The target was the head vertex assembly chaperone of an unclassified Ishigurovirus.

Target sequence: MNAAELVKQIDINQKEREKDLPTLSKTLYDQIVKEMLDMEVTSHMVESRDVDNFLFDVGPEVTIGRWDFIRQYLIPEFKKNGFDAKCVYESIEITVNKQLEVMFKWNTN

Starting antibody Fv, numbered sequentially along each of VH and VL: VH: EVQLVESGGGLVQPGGSLRLSCAASGFDIYYARMHWVRQAPGKGLEWVASIMAYHGKTYYADSVKGRFTISADTSKNTAYLQMNSLRAEDTAVYYCARLTSYDDTDYWGQGTLVTVSS VL: DIQMTQSPSSLSASVGDRVTITCRASQSIRSYLAWYQQKPGKAPKLLIYSASSLASGVPSRFSGSRSGTDFTLTISSLQPEDFATYYCQQDYSYPYTFGQGTKVEIK

Predicted structure:
Amino acid sequence: MNAAELVKQIDINQKEREKDLPTLSKTLYDQIVKEMLDMEVTSHMVESRDVDNFLFDVGPEVTIGRWDFIRQYLIPEFKKNGFDAKCVYESIEITVNKQLEVMFKWNTN
Amino acid sequence: EVQLVESGGGLVQPGGSLRLSCAASGFDIYYARMHWVRQAPGKGLEWVASIMAYHGKTYYADSVKGRFTISADTSKNTAYLQMNSLRAEDTAVYYCARLTSYDDTDYWGQGTLVTVSS
Amino acid sequence: DIQMTQSPSSLSASVGDRVTITCRASQSIRSYLAWYQQKPGKAPKLLIYSASSLASGVPSRFSGSRSGTDFTLTISSLQPEDFATYYCQQDYSYPYTFGQGTKVEIK
């Protein structure tokens, strides 16, 4: 394998790992939603270090930083599923979308 | 416009007590991880204590466990360090800090001097 | 507790020199390593977080790198305002710990 082939194979390997990031995002999303369900809450703060620990436990091939993963994958995952999600200092605040919450309280309005 | 202002330093005898305050503005300390870091004259930095008020978590250096208590009054947006059973080796400038990675910066007060001397 | 061993303890360099400061952790801290600059009579200022990420407002001549438990702060072209003491700090696990510091003197 020559140097050009090495660089190309490294790029291929990195792109294959990036294909797994949406799956990891969904996995972590499901875990956090289960925590919210178990606690019976509609608002939750998740420390960014917990995200980093999740990524670390996947293995050394996962090289994305916690904040890039949060912004590019995790926050969008929550938003497409009826949550508001944003960074608050060192954490992520996740809340049931207020418009959706009003819909579920249809008999009180 | 984030600002941290320490107060409460001074001269105290060994075995005495002192309470340091860290008044914060420009952010809500309830959601932040707040730290106390000290520096003895001519020496390096030493982490002392941390509080994360939202989660109700506090952490202490072994050198201060059982003697120091970190707390926060979120209604006053102020963190505190209650220092009891003070020793000569506690003599230092005490800094409060908000250390955060989400906005790519930190914030420190200018420090308050505590001198423990007989 | 995680020990942070910083070297050198001091150095003298000329304006324009490339300066390298190293820090070794006694065990894995992943990339939970920050570099601080402190000038006499002032509070510390963050330069690098997460081993290699440049803090806001910090000049691009500062960079950080990691190889296992060895961490490096590099100043690519030393400026007169870079006279200071530099500290590494791990924030991987409590208790958080600092290196002993490196004093950089400008000739």

All structures and outcomes here were computed predictions, and none was measured experimentally.

Trial 1 combined VH F27N, A32F and T100Y with VL R30Y. The starting design, which served as the first reference, had no reliable placement on the target, so the old residues had no assignable contacts. The variant underperformed in silico. It could not be placed with confidence either, leaving the result unexplained.

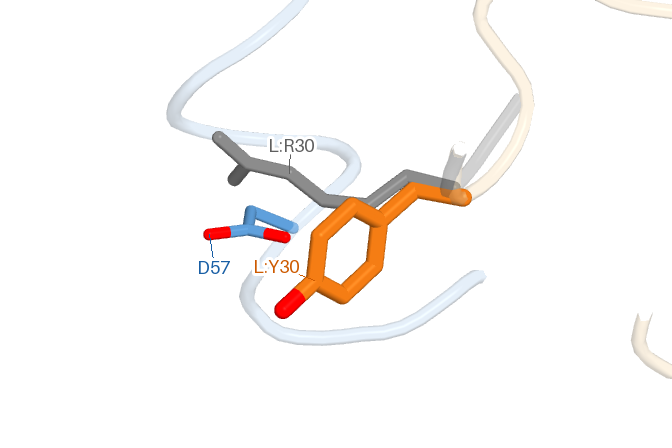
VL R30Y is shown near target Asp57, with the old binder laid onto the new pose, the old side chain gray, the new one orange and target residues blue. Here and below, any dashes link polar atoms that lie close in one sampled model; the discussion ignores those that don't recur across predictions.

Trial 2 made the single swap VH Y31W, enlarging a CDR-H1 aromatic whose partners were unknown. The modelled interaction got weaker. With the pose still uncertain, no contact could account for this, and the starting design remained the reference.

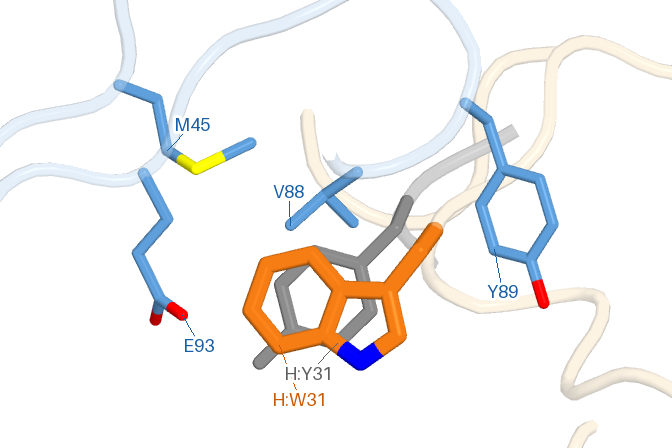
VH Y31W is shown with target Met45, Val88, Tyr89 and Glu93.

Trial 3 changed the neighbouring residue, likewise without known partners, through VH A32V. This design outperformed the reference in silico by a wide margin and replaced it. A credible pose emerged, with VH Val32 resting against target Tyr89 and Glu90. Valine's two extra methyl groups probably filled space beside this target loop that alanine could not reach.

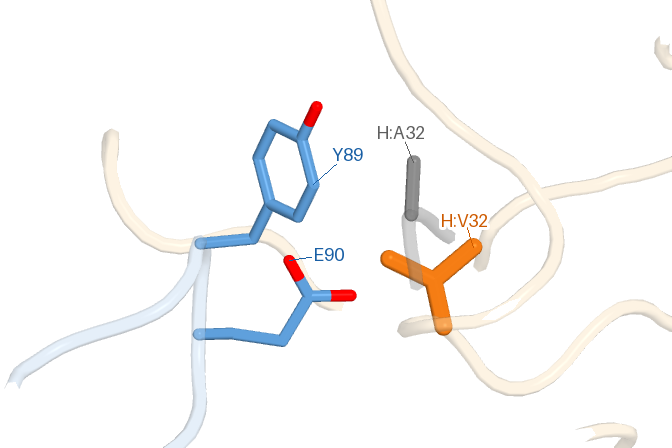
VH A32V is shown beside target Tyr89 and Glu90.

Trial 4 brought together VH Y31A and VL S31G, Y49I and D91E. VH Tyr31 had lain against target Met45, Val88 and Tyr89, while VL Ser31 had hydrogen-bonded to target Asn53 and touched Phe56. The framework residue VL Tyr49 had hydrogen-bonded to target Arg66, and VL Asp91 had formed a salt bridge with target Arg49. The combination was predicted to be severely damaging, and the pose became uncertain again. Disturbing several contact points at once was the likely cause, though no single swap could be blamed.

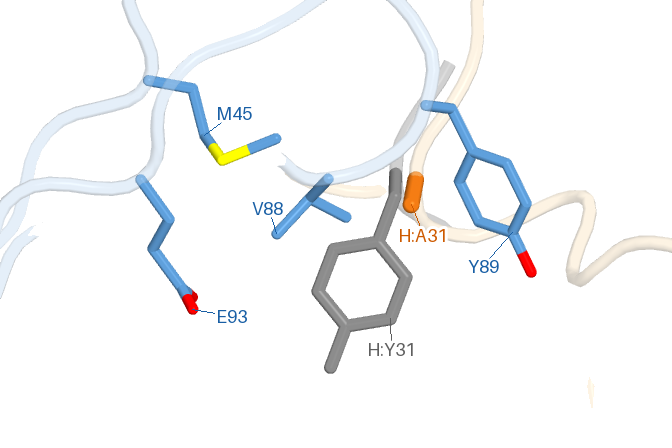
VH Y31A is shown with target Met45, Val88, Tyr89 and Glu93.

Trial 5 repeated VH Y31W, now on the reference carrying VH Val32, where the tyrosine contacted target Met45, Val88 and Tyr89. The modelled interface deteriorated sharply, and no dependable pose remained. This patch apparently accommodated a tyrosine ring better than the bulkier indole.

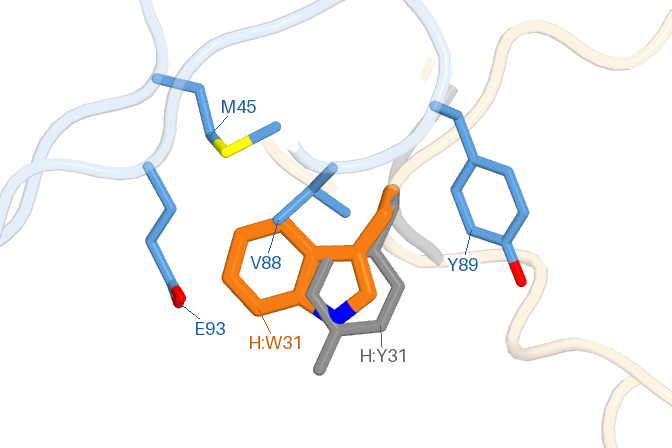
The repeated VH Y31W swap is shown near target Met45, Val88, Tyr89 and Glu93.

Trial 6 grouped VH F27V, Y31W and S101N with VL Y32H. VH Phe27 had shared target Tyr89 with VH Tyr31, and VH Ser101 had grazed target Arg66 and Glu90. VL Tyr32 had leaned on target Arg49, Asp50 and Asn53, hydrogen-bonding to the aspartate. The variant underperformed badly in silico and lost its defined placement. Because VH Y31W alone had done the same, little could be learned about the other swaps.

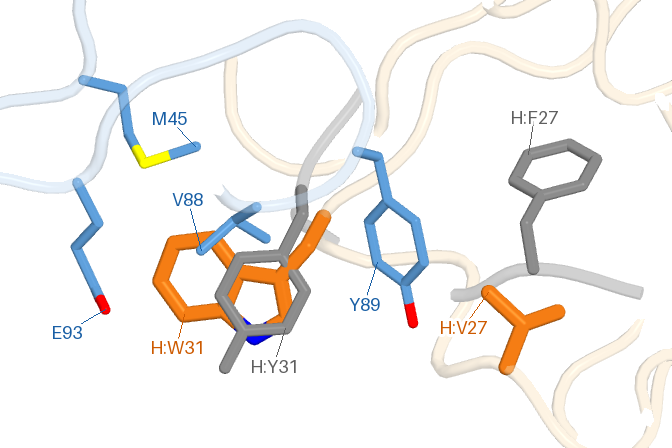
VH Y31W and F27V are shown with target Met45, Val88, Tyr89 and Glu93.

Trial 7 introduced VL Y49H, replacing the tyrosine that hydrogen-bonded to target Arg66. The swap was predicted to be tolerated, but brought no gain and was not kept. The histidine only brushed target Asp52 and Arg66, suggesting that the original hydrogen bond had contributed little.

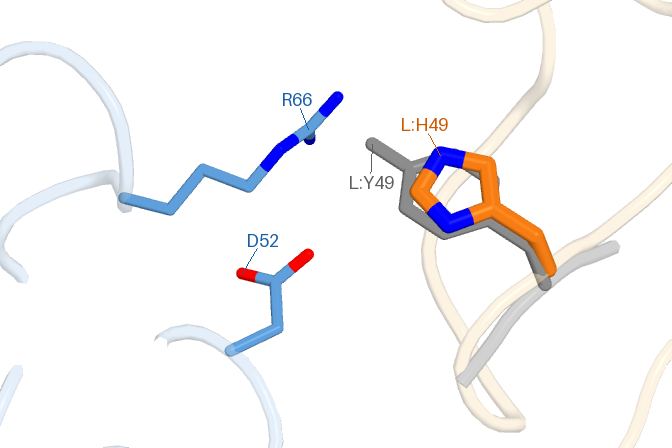
VL Y49H is shown beside target Asp52 and Arg66.

Trial 8 made VH T100L in CDR-H3, where threonine had only faint contact with target Glu90. The modelled interaction got stronger, and this design became the reference. Leucine lightly touched target Arg49, Arg66 and Glu90. Elsewhere, VH His55 gained a hydrogen bond to target His44, while VL Asp91 lost its packing against target Arg49. The longer side chain may have helped seat the binder, although such light contacts gave only a partial explanation.

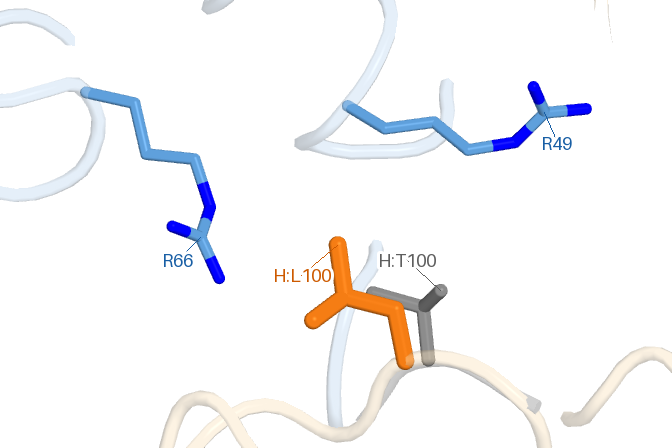
VH T100L is shown with target Arg49 and Arg66.

Trial 9 used VH L100V to shorten the leucine that skimmed target Arg49, Arg66 and Glu90. The modelled interface deteriorated, so leucine stayed. Valine made no consistent contact, and hydrogen bonds disappeared between VH His55 and target His44 and between the VH Tyr102 backbone and target Trp67. Since valine and threonine are both short and beta-branched, leucine's advantage probably lay in reach and shape more than in hydrophobicity alone.

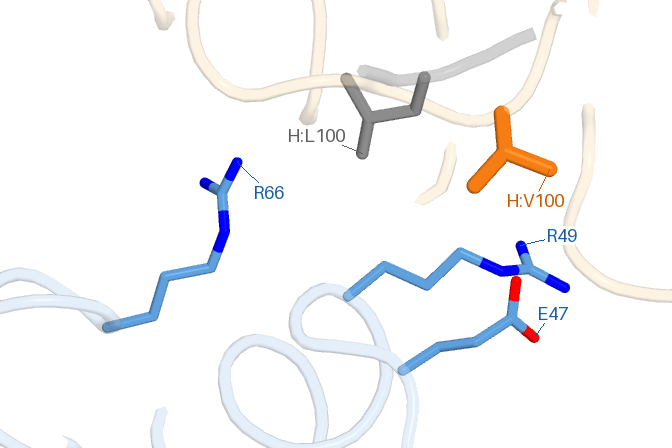
VH L100V is shown near target Glu47, Arg49 and Arg66.

Trial 10 comprised VH F27W, D28E and R98K with VL S50N. VH Phe27 and Asp28 had contacted target Tyr89, VH Arg98 had paired with target Glu90, and VL Ser50 had hydrogen-bonded to target Asp52. Together the swaps were predicted to be damaging. Each new residue kept the old partner, and VL Asn50 added a hydrogen bond to target Asn53. Elsewhere, VL Arg66 gained a salt bridge to target Asp57, but VH lost contacts with target His44, Met45 and Trp67. Even conservative swaps, it seemed, could loosen the fit at a distance.

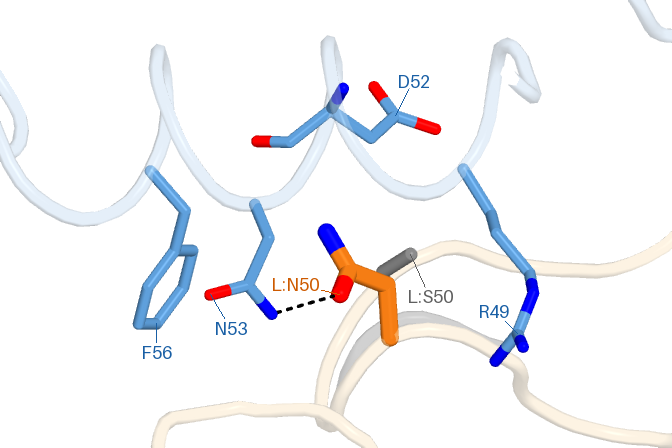
VL S50N is shown with target Arg49, Asp52, Asn53 and Phe56.

Trial 11 joined VH Y31K, L100Y and Y102F to VL S31N. VH Tyr31 had covered the target's Met45 patch, and VH Leu100 had made its light contacts. VH Tyr102 had rested on target Trp67, Tyr89 and Glu90, and VL Ser31 had met target Asn53 and Phe56. The design underperformed in silico. VH Lys31 formed a salt bridge with target Glu93 but left Val88, VH Phe102 left target Trp67, VH Tyr100 merely grazed target Glu90, and VL Asn31 had no stable partner. The lost packing may have outweighed the new polar contacts.

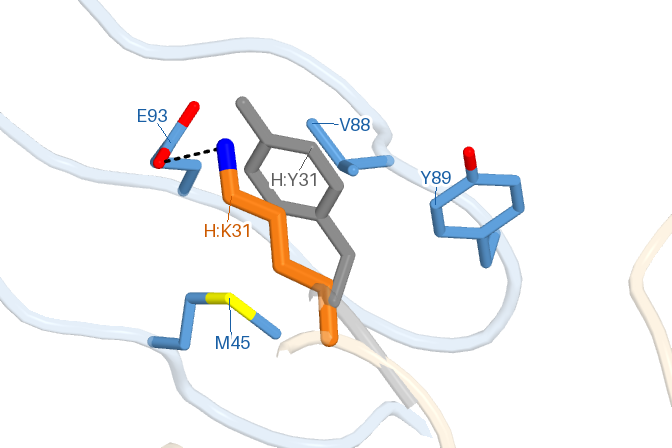
VH Y31K is shown with target Met45, Val88, Tyr89 and Glu93.

Trial 12 made VH M52F, Y102D, D103Y and T105V. VH Met52 had touched target Met45, and VH Tyr102 had contacted target Trp67, Tyr89 and Glu90, whereas VH Asp103 and Thr105 had no lasting contacts. The set was predicted to be advantageous and was carried forward in the new reference.

In a shifted pose, VH Asp102 formed salt bridges with target Arg49 and Arg66. VH Tyr103 hydrogen-bonded to target Ser48, Arg66 and Trp67 and lay against Glu90. VH Phe52 covered target Met45 and Glu47, and VH Val105 just reached target Glu90. Reversing the order of ring and acid in CDR-H3 plausibly matched a negative charge to the arginines while preserving aromatic packing, but no swap was tested alone.

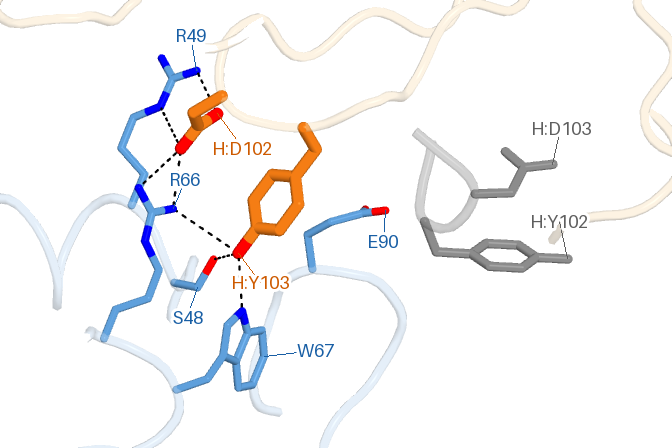
VH Y102D and D103Y are shown with target Ser48, Arg49, Arg66, Trp67 and Glu90, with the old binder laid onto the new pose.

Trial 13, VH Y103F, removed the hydroxyl from the tyrosine that hydrogen-bonded to target Ser48, Arg66 and Trp67. The modelled interaction was essentially unchanged, and the reference kept tyrosine. Phenylalanine lacked those bonds but nestled against target Arg66, Trp67 and Glu90, implying that ring packing could stand in for them.

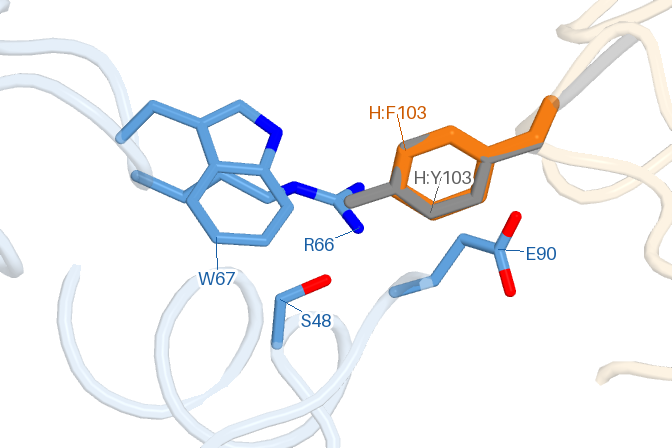
VH Y103F is shown among target Ser48, Arg66, Trp67 and Glu90.

Trial 14 tested VL D91Y in CDR-L3, where aspartate held target Arg49 through a salt bridge and a backbone hydrogen bond. The modelled interaction got much weaker. Tyrosine retained only the backbone bond, while VH Asp102 also lost its bridge to target Arg49 and VH Tyr103 lost bonds to target Ser48 and Arg66. The acid had probably helped position the arginine for both chains.

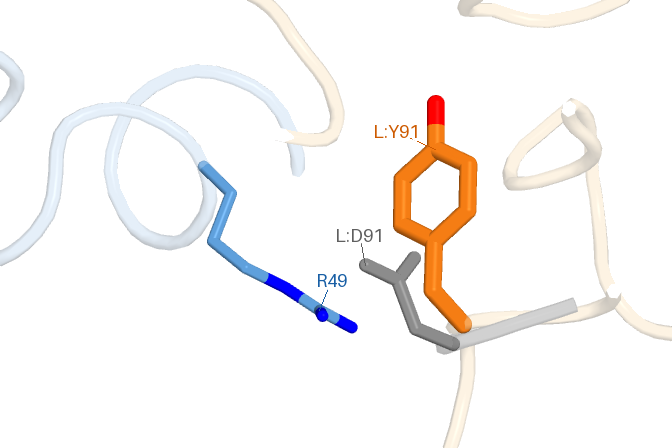
VL D91Y is shown beside target Arg49.

Trial 15 introduced VL Y32R in CDR-L1, where tyrosine lay against target Arg49 and Asn53 and hydrogen-bonded to Asp52. The swap was predicted to be highly damaging. The new arginine still touched target Arg49, bringing like charges together, and the bridge from VH Asp102 to that residue was lost. Repulsion at this shared contact point was the likely reason.

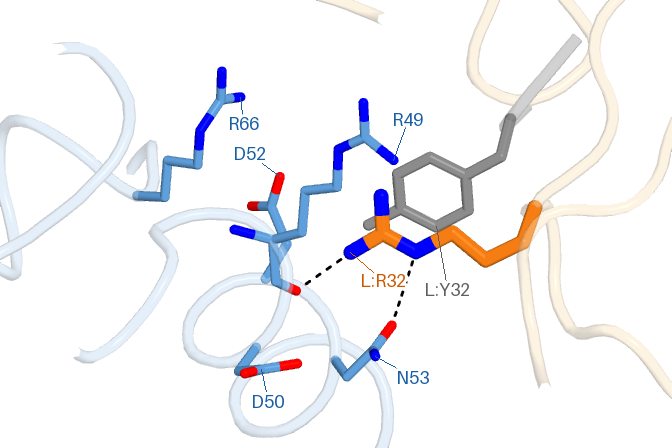
VL Y32R is shown with target Arg49, Asp50, Asp52, Asn53 and Arg66.

Trial 16 made VH H55F in CDR-H2, where histidine contacted target His44 and Met45 and hydrogen-bonded to the Met45 backbone. The modelled interface deteriorated greatly. Phenylalanine kept only the packing against target Met45, and VH Tyr31, Tyr54 and Tyr103 also lost contacts. A ring able to hydrogen-bond to the target strand apparently mattered more than added hydrophobicity.

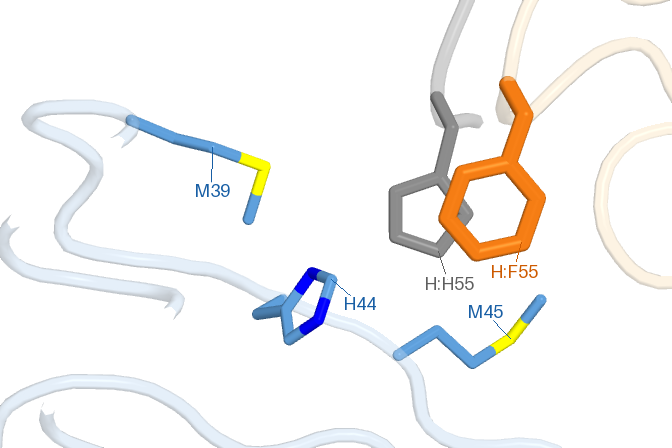
VH H55F is shown near target Met39, His44 and Met45.

The best design overall came from trial 12 and far outperformed the start in silico, with a confidently predicted interface. It carried VH A32V, M52F, T100L, Y102D, D103Y and T105V, with VL unchanged.

Final sequence: VH: EVQLVESGGGLVQPGGSLRLSCAASGFDIYYVRMHWVRQAPGKGLEWVASIFAYHGKTYYADSVKGRFTISADTSKNTAYLQMNSLRAEDTAVYYCARLLSDYDVDYWGQGTLVTVSS VL: DIQMTQSPSSLSASVGDRVTITCRASQSIRSYLAWYQQKPGKAPKLLIYSASSLASGVPSRFSGSRSGTDFTLTISSLQPEDFATYYCQQDYSYPYTFGQGTKVEIK

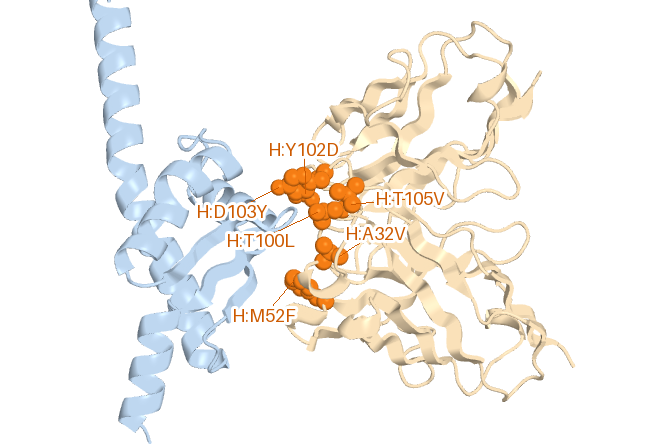
The whole final complex is shown with the target pale blue, the binder pale orange and the side chains that differ from the start as orange spheres.

Around target Tyr89 and Glu90, the predictions favored well-fitted packing, with valine at VH 32, tyrosine at VH 31 and leucine at VH 100, accompanied by VH Phe27 and a salt bridge from VH Arg98. Along the target strand from Ser43 to Glu47, they favored a hydrogen-bonding histidine at VH 55, alongside the rings of VH Phe52 and Tyr54 and the charge of VH Arg33.

Around target Arg49 and Arg66, the preferred design placed acids at VL 91 and VH 102, tyrosine at VL 32, and an aromatic ring at VH 103, where tyrosine and phenylalanine fared alike. VL Arg30 paired with target Asp52 nearby. The predictions argued against tryptophan at VH 31, short branched residues at VH 100, a purely nonpolar ring at VH 55, removing the acid at VL 91, and setting a positive charge at VL 32 beside target Arg49.